# A nanobody against the strand, loop and helices of a FeeM domain

The surface covered by the nanobody comprised an exposed β-strand, the loop that followed it and a neighbouring, largely hydrophobic helical patch. It belonged to the N-acyl amino acid synthase FeeM catalytic core domain-containing protein of *Sulfurirhabdus autotrophica*. All structures and effects on binding described here were a prediction model's presumably sensible estimates, and none was measured.

Target sequence: MVEHKDNITGTITLCFDTPLGLDVDATHKSDVDQLRVNGRKLVEITNFATKGTFNNKRIMASFAHIAFIYARYIHGCTDFVIEVKPSSHYYEKMLEFRRCSKEKLCTWRKKDEMSVLLCLDLDHMGKQIGKFGGSLQPPPGEKSLYPYFFSKQDEIGITNRLKQG

Starting nanobody, numbered sequentially like the target: QVQLQESGGGLVQAGGSLRLSCAASGRISSSFRMGWFRQAPGKEREFVTAIKWSDGSTNYADSVKGRFTISRDNAKNTAYLQMNSLKPEDTAVYYCAGKQKVPIGDLGKSGYWGQGTQVTVSS

Predicted starting complex, target first:
Amino acid sequence: MVEHKDNITGTITLCFDTPLGLDVDATHKSDVDQLRVNGRKLVEITNFATKGTFNNKRIMASFAHIAFIYARYIHGCTDFVIEVKPSSHYYEKMLEFRRCSKEKLCTWRKKDEMSVLLCLDLDHMGKQIGKFGGSLQPPPGEKSLYPYFFSKQDEIGITNRLKQG
Amino acid sequence: QVQLQESGGGLVQAGGSLRLSCAASGRISSSFRMGWFRQAPGKEREFVTAIKWSDGSTNYADSVKGRFTISRDNAKNTAYLQMNSLKPEDTAVYYCAGKQKVPIGDLGKSGYWGQGTQVTVSS
């Protein structure tokens, strides 16, 4: 049975780093290993398809905030990592990821595609959430998603519910 | 929810071979990775080997390279660890481990462990 859907939405997915490795190791292993040697506790995220998910800032901010709670407060991670196309600037602009590799050819795919590794320090993310989260309106000139993140009160409640299982 | 069932341990003389199996049940995605860790009495758990489910690529600890081989059977959702040229220092409880990417809504569990299988290598 085949079914067509016009408004497919995805979710953010996480994979916590262990010696079993991460998908970003396929292309960016040397950069990822440098983070590991420097004591960084990594969690890999993937974005879902471009089917309008990033058109809703509140929804994307909510997913990103829940991912942050799991990564930072529950699992004690220090950085998000994600592999993106070099032309993709969304994560850098909206969540303040930074490039932590050169562009490299993705050798595990059928087509030649360049990719770049992005990193987000979760201490920086926590500071931005604390500064902007729970805003009724974004401050003038603020271009990131951080004003759309949960308030500190909501973050505490969500954290408690996630720790209870 | 993924469950891991291990088998294949036992007692073997130095120079001998054993094969461990680890069967995964439950929801397995293409992002699944599986492997083994081991823990000798009084020591910390250490990485042995891993295999990526999607393409079969492998990774080995230096102490076992050339002696151990990991493989997979995707149809059975099972990984195998062939251990050859065993030494007394390979004696440990071997734990199968797995992980995969999980959506935010399913973040109750991201890593999985088997019950452990004793491997004893006598001199």
């Amino acid at each position: 049975m085949v079914e067509h859907k016009d408004n497919i939405t995805g979710t953010i997915t996480l994979c916590f780093d262990t010696p079993l490795g991460l998908d970003v190791d396929a292309t960016h292993k040397s950069d990822v290993d440098q983070l590991r040697v420097n004591g960084r506790k990594l969690v890999e995220i993937t974005n879902f398809a471009t089917k309008g998910t990033f058109n809703n800032k509140r929804i994307m901010a909510s997913f990103a905030h829940i991912a942050f709670i799991y990564a930072r407060y529950i699992h004690g991670c220090t950085d998000f990592v994600i592999e993106v196309k070099p032309s993709s600037h969304y994560y850098e602009k909206m969540l303040e990821f930074r490039r932590c590799s050169k562009e490299k050819l993705c050798t595990w795919r059928k087509k030649d595609e360049m990719s770049v590794l992005l990193c987000l320090d979760l201490d920086h993310m926590g500071k931005q959430i604390g500064k902007f989260g729970g805003s009724l309106q974004p401050p003038p000139g603020e271009k990131s998603l951080y004003p759309y993140f949960f308030s500190k009160q909501d973050e505490i409640g969500i954290t408690n519910r996630l720790k209870q299982g | 929810q993924v469950q891991l069932q291990e088998s294949g341990g036992g007692l073997v003389q130095a120079g001998g071979s054993l094969r461990l199996s680890c069967a995964a049940s439950g929801r397995i995605s293409s992002s699944f990775r599986m492997g083994w860790f081991r823990q000798a009495p009084g020591k910390e758990r250490e990485f042995v080997t891993a295999i990526k489910w999607s393409d079969g690529s492998t990774n080995y600890a230096d102490s076992v390279k050339g002696r151990f081989t990991i493989s997979r059977d995707n149809a059975k959702n099972t990984a195998y660890l062939q251990m050859n040229s065993l030494k007394p220092e390979d004696t440990a409880v071997y734990y199968c481990a797995g992980k995969q990417k999980v959506p935010i809504g399913d973040l109750g569990k991201s890593g999985y462990w088997g019950q452990g299988t004793q491997v004893t290598v006598s001199s």

At the start, the binder's Val102 and Ile104, in CDR3, paired backbone to backbone with Leu14 and Ile12 of the target strand. The binder's Arg33 and Lys99 hydrogen-bonded to the target loop, while its Phe37, Phe47 and Ala50 lay against Pro19 and Leu20 of that loop.

## CDR3 along the target strand

The first step was G105P in CDR3, and its predicted effect was positive. Neither glycine nor proline made a steady target contact here, although the binder's Lys101 gained a hydrogen bond to target Thr46. Proline restricts the backbone and may have helped to preorganize CDR3. This variant became the incumbent, the best design so far and the basis of the next step.

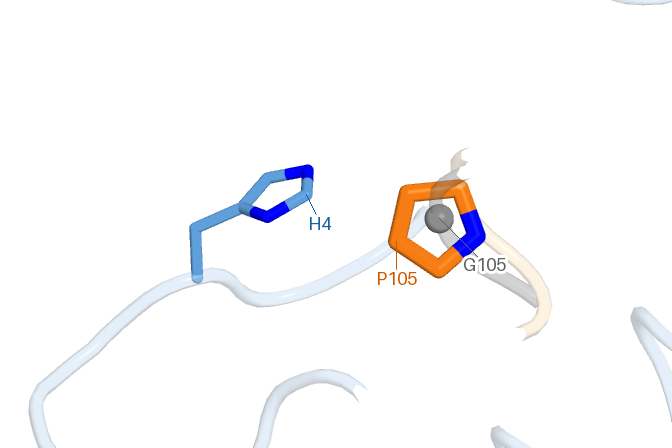
G105P near target His4, with the old side chain gray, the new one orange and the target blue. Here and below, any dashes link polar atoms that lie close in one sampled model; some don't hold up in repeat predictions, and the text doesn't count them.

The neighbouring replacement, D106Y, also had a positive predicted effect and was kept. Neither side chain touched the target consistently. Elsewhere, the binder's Ser110 regained contact with target Phe16, while its Lys101 and Leu107 lost packing against Asp23 and Leu14, respectively. These shifts did not clearly explain the gain.

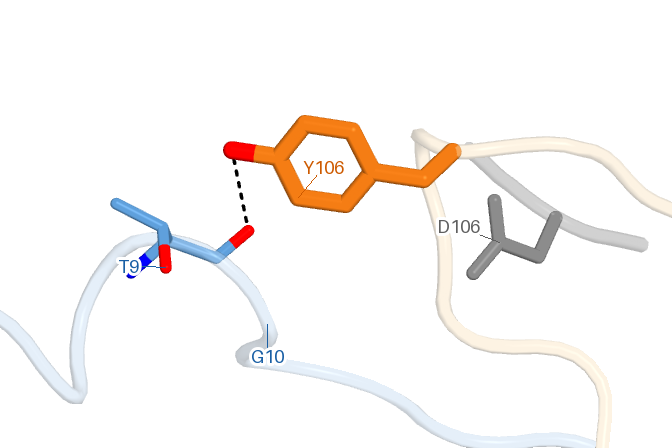
D106Y, shown with target Thr9 and Gly10.

For P103D the predicted effect was positive, giving a new incumbent. Proline had only grazed target Ile12 and Thr13, whereas aspartate hydrogen-bonded to Thr13; the binder's Lys99 lost its packing against target Cys15. Since position 103 lay between the two strand-pairing residues, either the new bond or relief from proline's geometry could have helped.

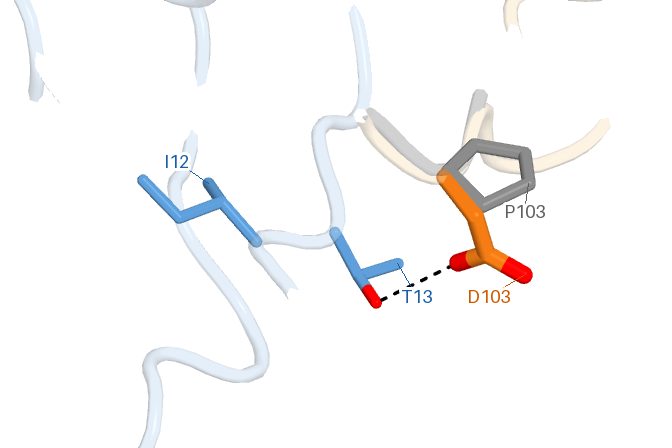
P103D beside target Ile12 and Thr13.

D103L was about neutral in predicted effect, so Asp103 stayed. Leucine exchanged the Thr13 hydrogen bond for packing against target Thr11, and the binder's Lys99 and Val102 picked up contacts with Cys15 and Phe16. The hydrogen bond thus seemed replaceable, suggesting that the earlier gain owed something to removing proline.

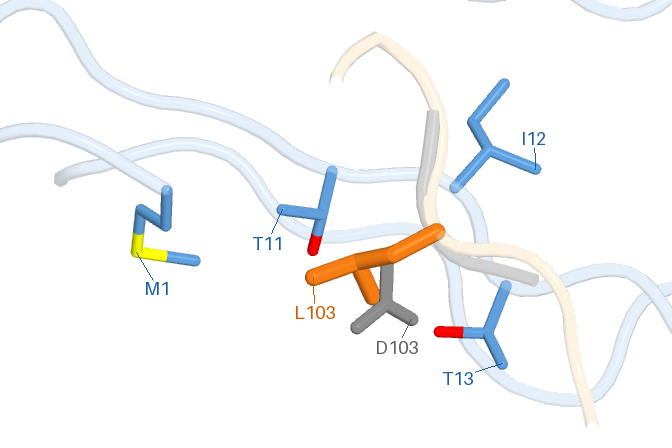
D103L with target Met1, Thr11, Ile12 and Thr13.

## The loop around target Leu20, and the turn of CDR3

The paired CDR1 replacements R33N/G35A had a strongly negative predicted effect and were discarded. Arg33 had lain along target Leu20, Gly21 and Leu22, hydrogen-bonded to the backbone of both leucines and formed a salt bridge with Asp23. Gly35 had merely brushed Leu20. The variant could not be placed on the target with confidence. Loss of the arginine was a plausible cause, but this step could not separate the two changes.

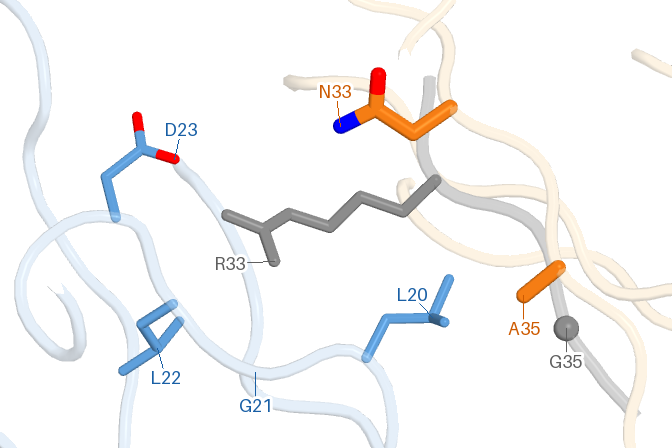
R33N/G35A with target Leu20, Gly21, Leu22 and Asp23.

With K99Q, in CDR3, the predicted effect was negative and the incumbent stood. Glutamine preserved lysine's hydrogen bonds to target Thr18 and to the backbone of Phe16 and Gly21, and even added packing against Cys15. However, the binder's Arg33 lost its Gly21 contact and Leu22 hydrogen bond, and its Lys52 lost a salt bridge to Asp23. A charged ammonium group may have suited the loop's oxygen atoms better than a neutral amide with the same partners.

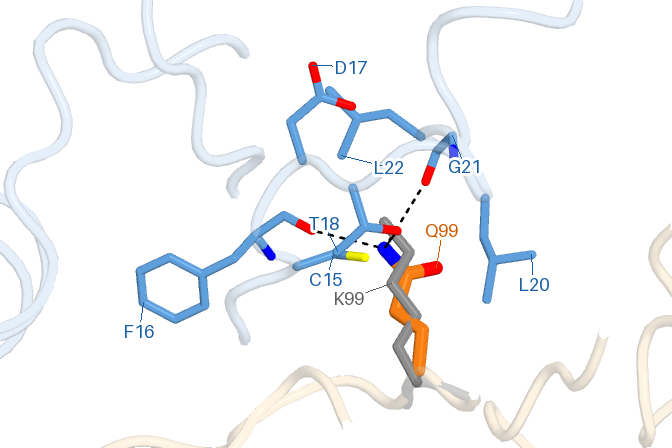
K99Q against the target segment from Cys15 to Leu22.

P105E gave a strongly negative predicted effect, and proline was retained. In the incumbent, Pro105 had come to rest against target Phe63; with glutamate, no reliable binding arrangement emerged. The replacement probably both loosened the CDR3 turn and brought a charge up to a hydrophobic surface.

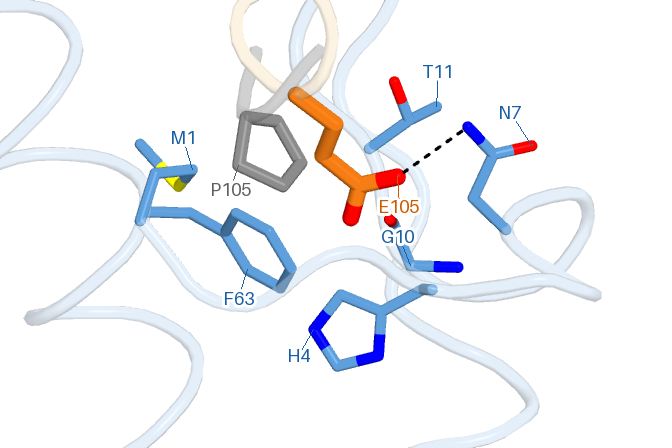
P105E with target Met1, His4, Asn7, Gly10, Thr11 and Phe63.

The predicted effect of R33K was strongly negative, leaving the incumbent unchanged. Of arginine's contacts, lysine kept only the hydrogen bond to the target's Leu20 backbone. The binder's Phe47 and Ala50 also parted from Pro19 and Leu20, and its Lys52 from Asp23. Positive charge alone was apparently insufficient: arginine's flat guanidinium group can donate hydrogen bonds across a wider span than lysine's tip.

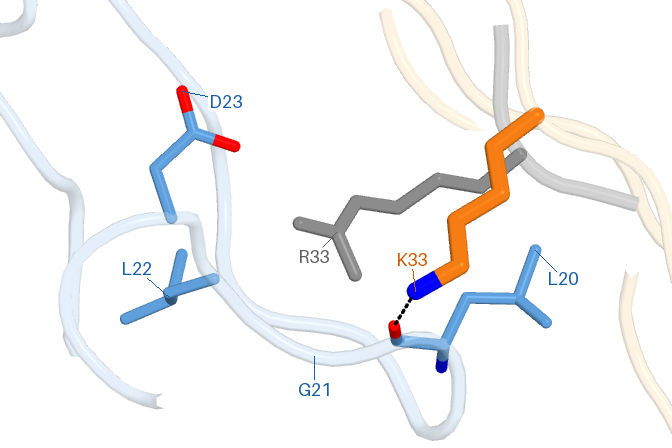
R33K beside target residues Leu20 to Asp23.

K99Y produced a large negative predicted effect and was dropped. Tyrosine lay against target Thr18 but made none of lysine's hydrogen bonds and lost the packing against Leu20. The binder's Arg33 traded packing against target Gly21 for a hydrogen bond to its backbone. A rigid ring presumably could not put a donor where the flexible lysine had.

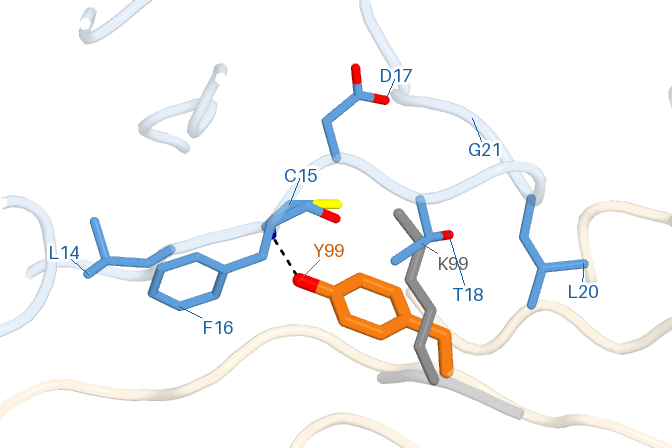
K99Y among target Leu14 to Thr18, Leu20 and Gly21.

For K99S, too, the predicted effect was strongly negative, and lysine remained. Serine scarcely reached target Thr18 and Leu20, and the binder's Arg33 lost its Gly21 packing and Leu22 hydrogen bond. Although polar, serine seemed too short to reach lysine's partners.

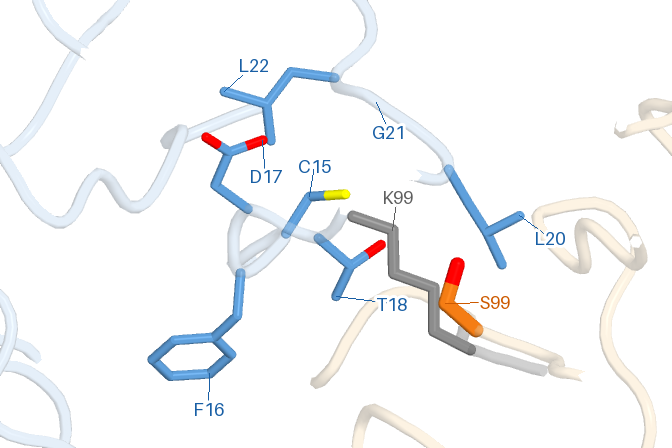
K99S with target residues Cys15 to Leu22.

Back in CDR1, R33L had a strongly negative predicted effect and was not adopted. Leucine still touched target Leu20, as the binder's Phe47 now did too, but it could form neither the hydrogen bonds nor the salt bridge. The bridge from binder Lys52 to target Asp23 also disappeared. Hydrophobic contact appeared to be a poor substitute for this polar network.

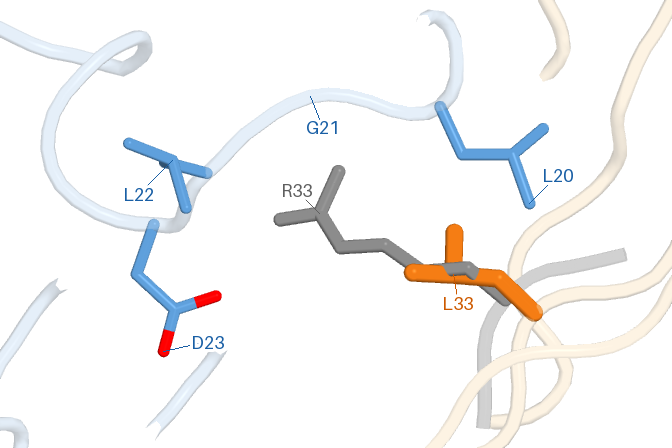
R33L facing target Leu20, Gly21, Leu22 and Asp23.

K99G was strongly negative in predicted effect, so the incumbent held. Glycine left only a glancing contact with target Leu20. The binder's Arg33 gained a hydrogen bond to the Gly21 backbone but lost its packing there and its bond to Leu22. Taken together, the replacements at 99 suggested a need for both reach and charge, since glutamine, which kept the hydrogen bonds, cost least.

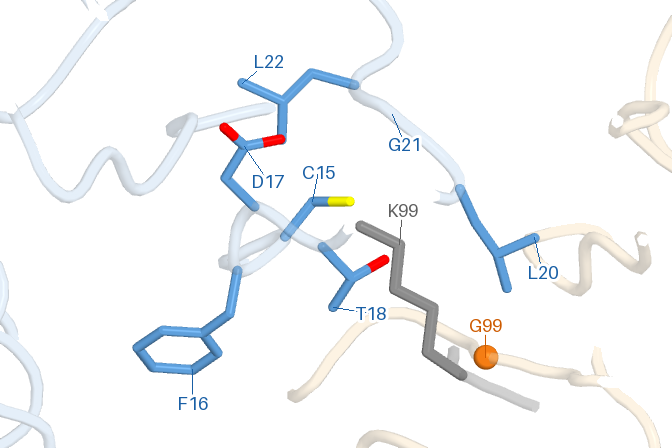
K99G and the target stretch from Cys15 to Leu22.

## CDR3 between the strand and the helices

The combination D103E/L107F had a positive predicted effect and became the incumbent. Glutamate gave up the hydrogen bond to target Thr13 and lay against Thr11. Phenylalanine kept leucine's contacts with target Tyr70 and Leu162 and also reached Ile66. The binder's Lys99 and Val102 gained packing against Cys15 and Phe16, while its Ile104 shifted from Leu14 to Phe63. The larger ring may have covered the helical patch more fully, although neither replacement was tested alone.

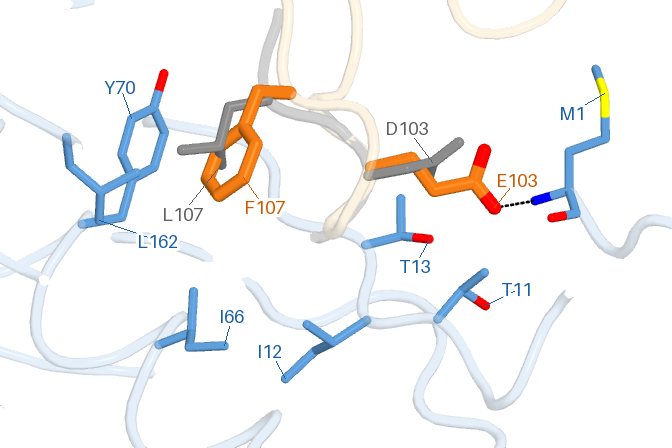
D103E/L107F with target Thr11 to Thr13, Ile66, Tyr70 and Leu162.

F107I followed, with a negative predicted effect, and phenylalanine was kept. Isoleucine made no lasting contact with target Ile66, Tyr70 or Leu162. The recent gains at binder Lys99 and Val102 vanished, though Ile104 returned to target Leu14. This supported a role for the ring, which presumably spanned a gap that a shorter, β-branched chain could not.

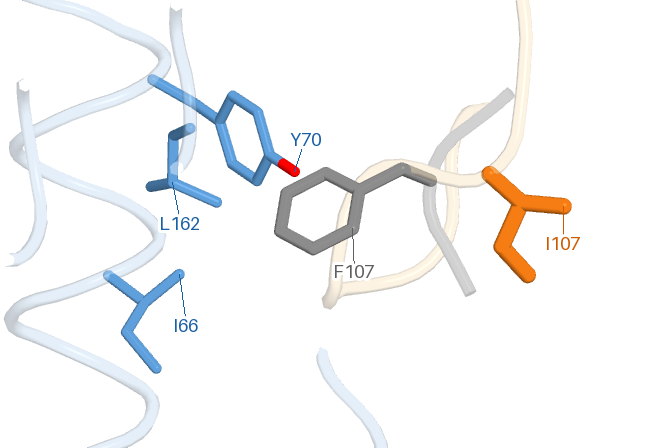
F107I opposite target Ile66, Tyr70 and Leu162.

The predicted effect of I104L was negative, so isoleucine stayed. Leucine preserved the backbone pairing with target Ile12 and the packing against Ile12, Ile66 and Ala67. It added Leu14, Tyr70 and a backbone hydrogen bond to Thr11, but lost Phe63, while binder Lys99 lost Cys15. The extra contacts did not help, perhaps because isoleucine's shape and preference for strand geometry mattered more.

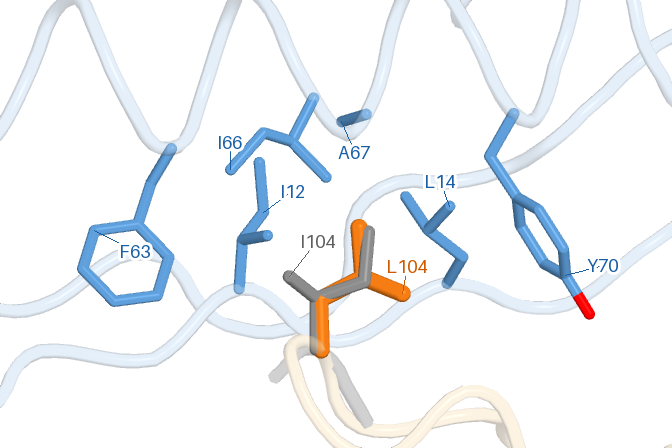
I104L among target Ile12, Leu14, Phe63, Ile66, Ala67 and Tyr70.

A97R/I104S, both in CDR3, had a strongly negative predicted effect and was rejected. Ala97 had just skimmed target Leu20, and Ile104 had sat between strand and helix; the variant had no dependable placement. Serine may have left that hydrophobic site unfilled, or arginine may have crowded the loop, but their shares could not be told apart.

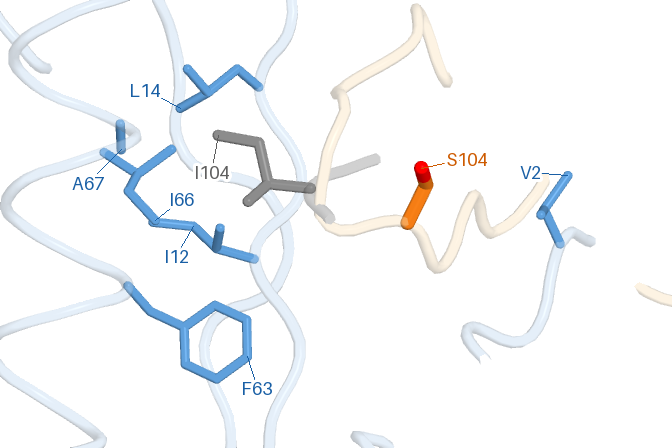
I104S with target Val2, Ile12, Leu14, Phe63, Ile66 and Ala67.

## The interface as a whole

The best design carried D106Y, G105P, L107F and, by way of aspartate, P103E. Its predicted binding was far better than that of the start, and its interface was modelled with confidence.

Final sequence: QVQLQESGGGLVQAGGSLRLSCAASGRISSSFRMGWFRQAPGKEREFVTAIKWSDGSTNYADSVKGRFTISRDNAKNTAYLQMNSLKPEDTAVYYCAGKQKVEIPYFGKSGYWGQGTQVTVSS

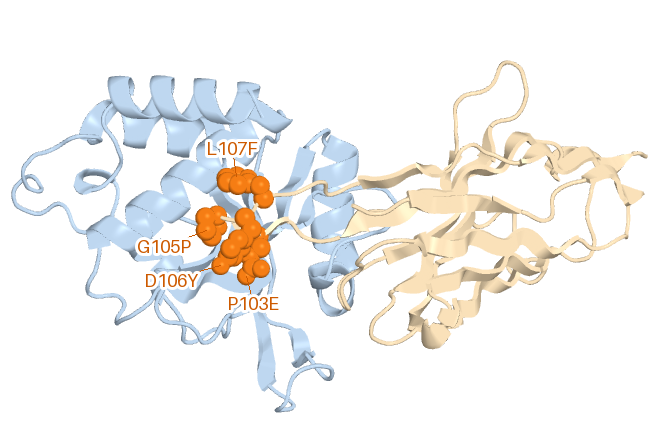
The final complex, with the target pale blue, the binder pale orange and side chains that differ from the start as orange spheres.

At the target loop, the predictions favored binder Arg33 and Lys99, two long cations that bonded to exposed backbone and outperformed every alternative tried. Around them, the binder's Lys52 and Lys101 paired with target Asp23, and its Phe37, Phe47 and Ala50 covered Pro19 and Leu20.

Along the strand and helices, they favored backbone pairing through binder positions 102 and 104, with isoleucine at 104, proline at 105 against target Phe63, tyrosine at 106, which ended up against target Ile8, and phenylalanine at 107. Position 103 accepted an acidic side chain or leucine. The predictions weighed against proline at 103, glutamate at 105, isoleucine at 107, and even conservative exchanges at 33 and 104.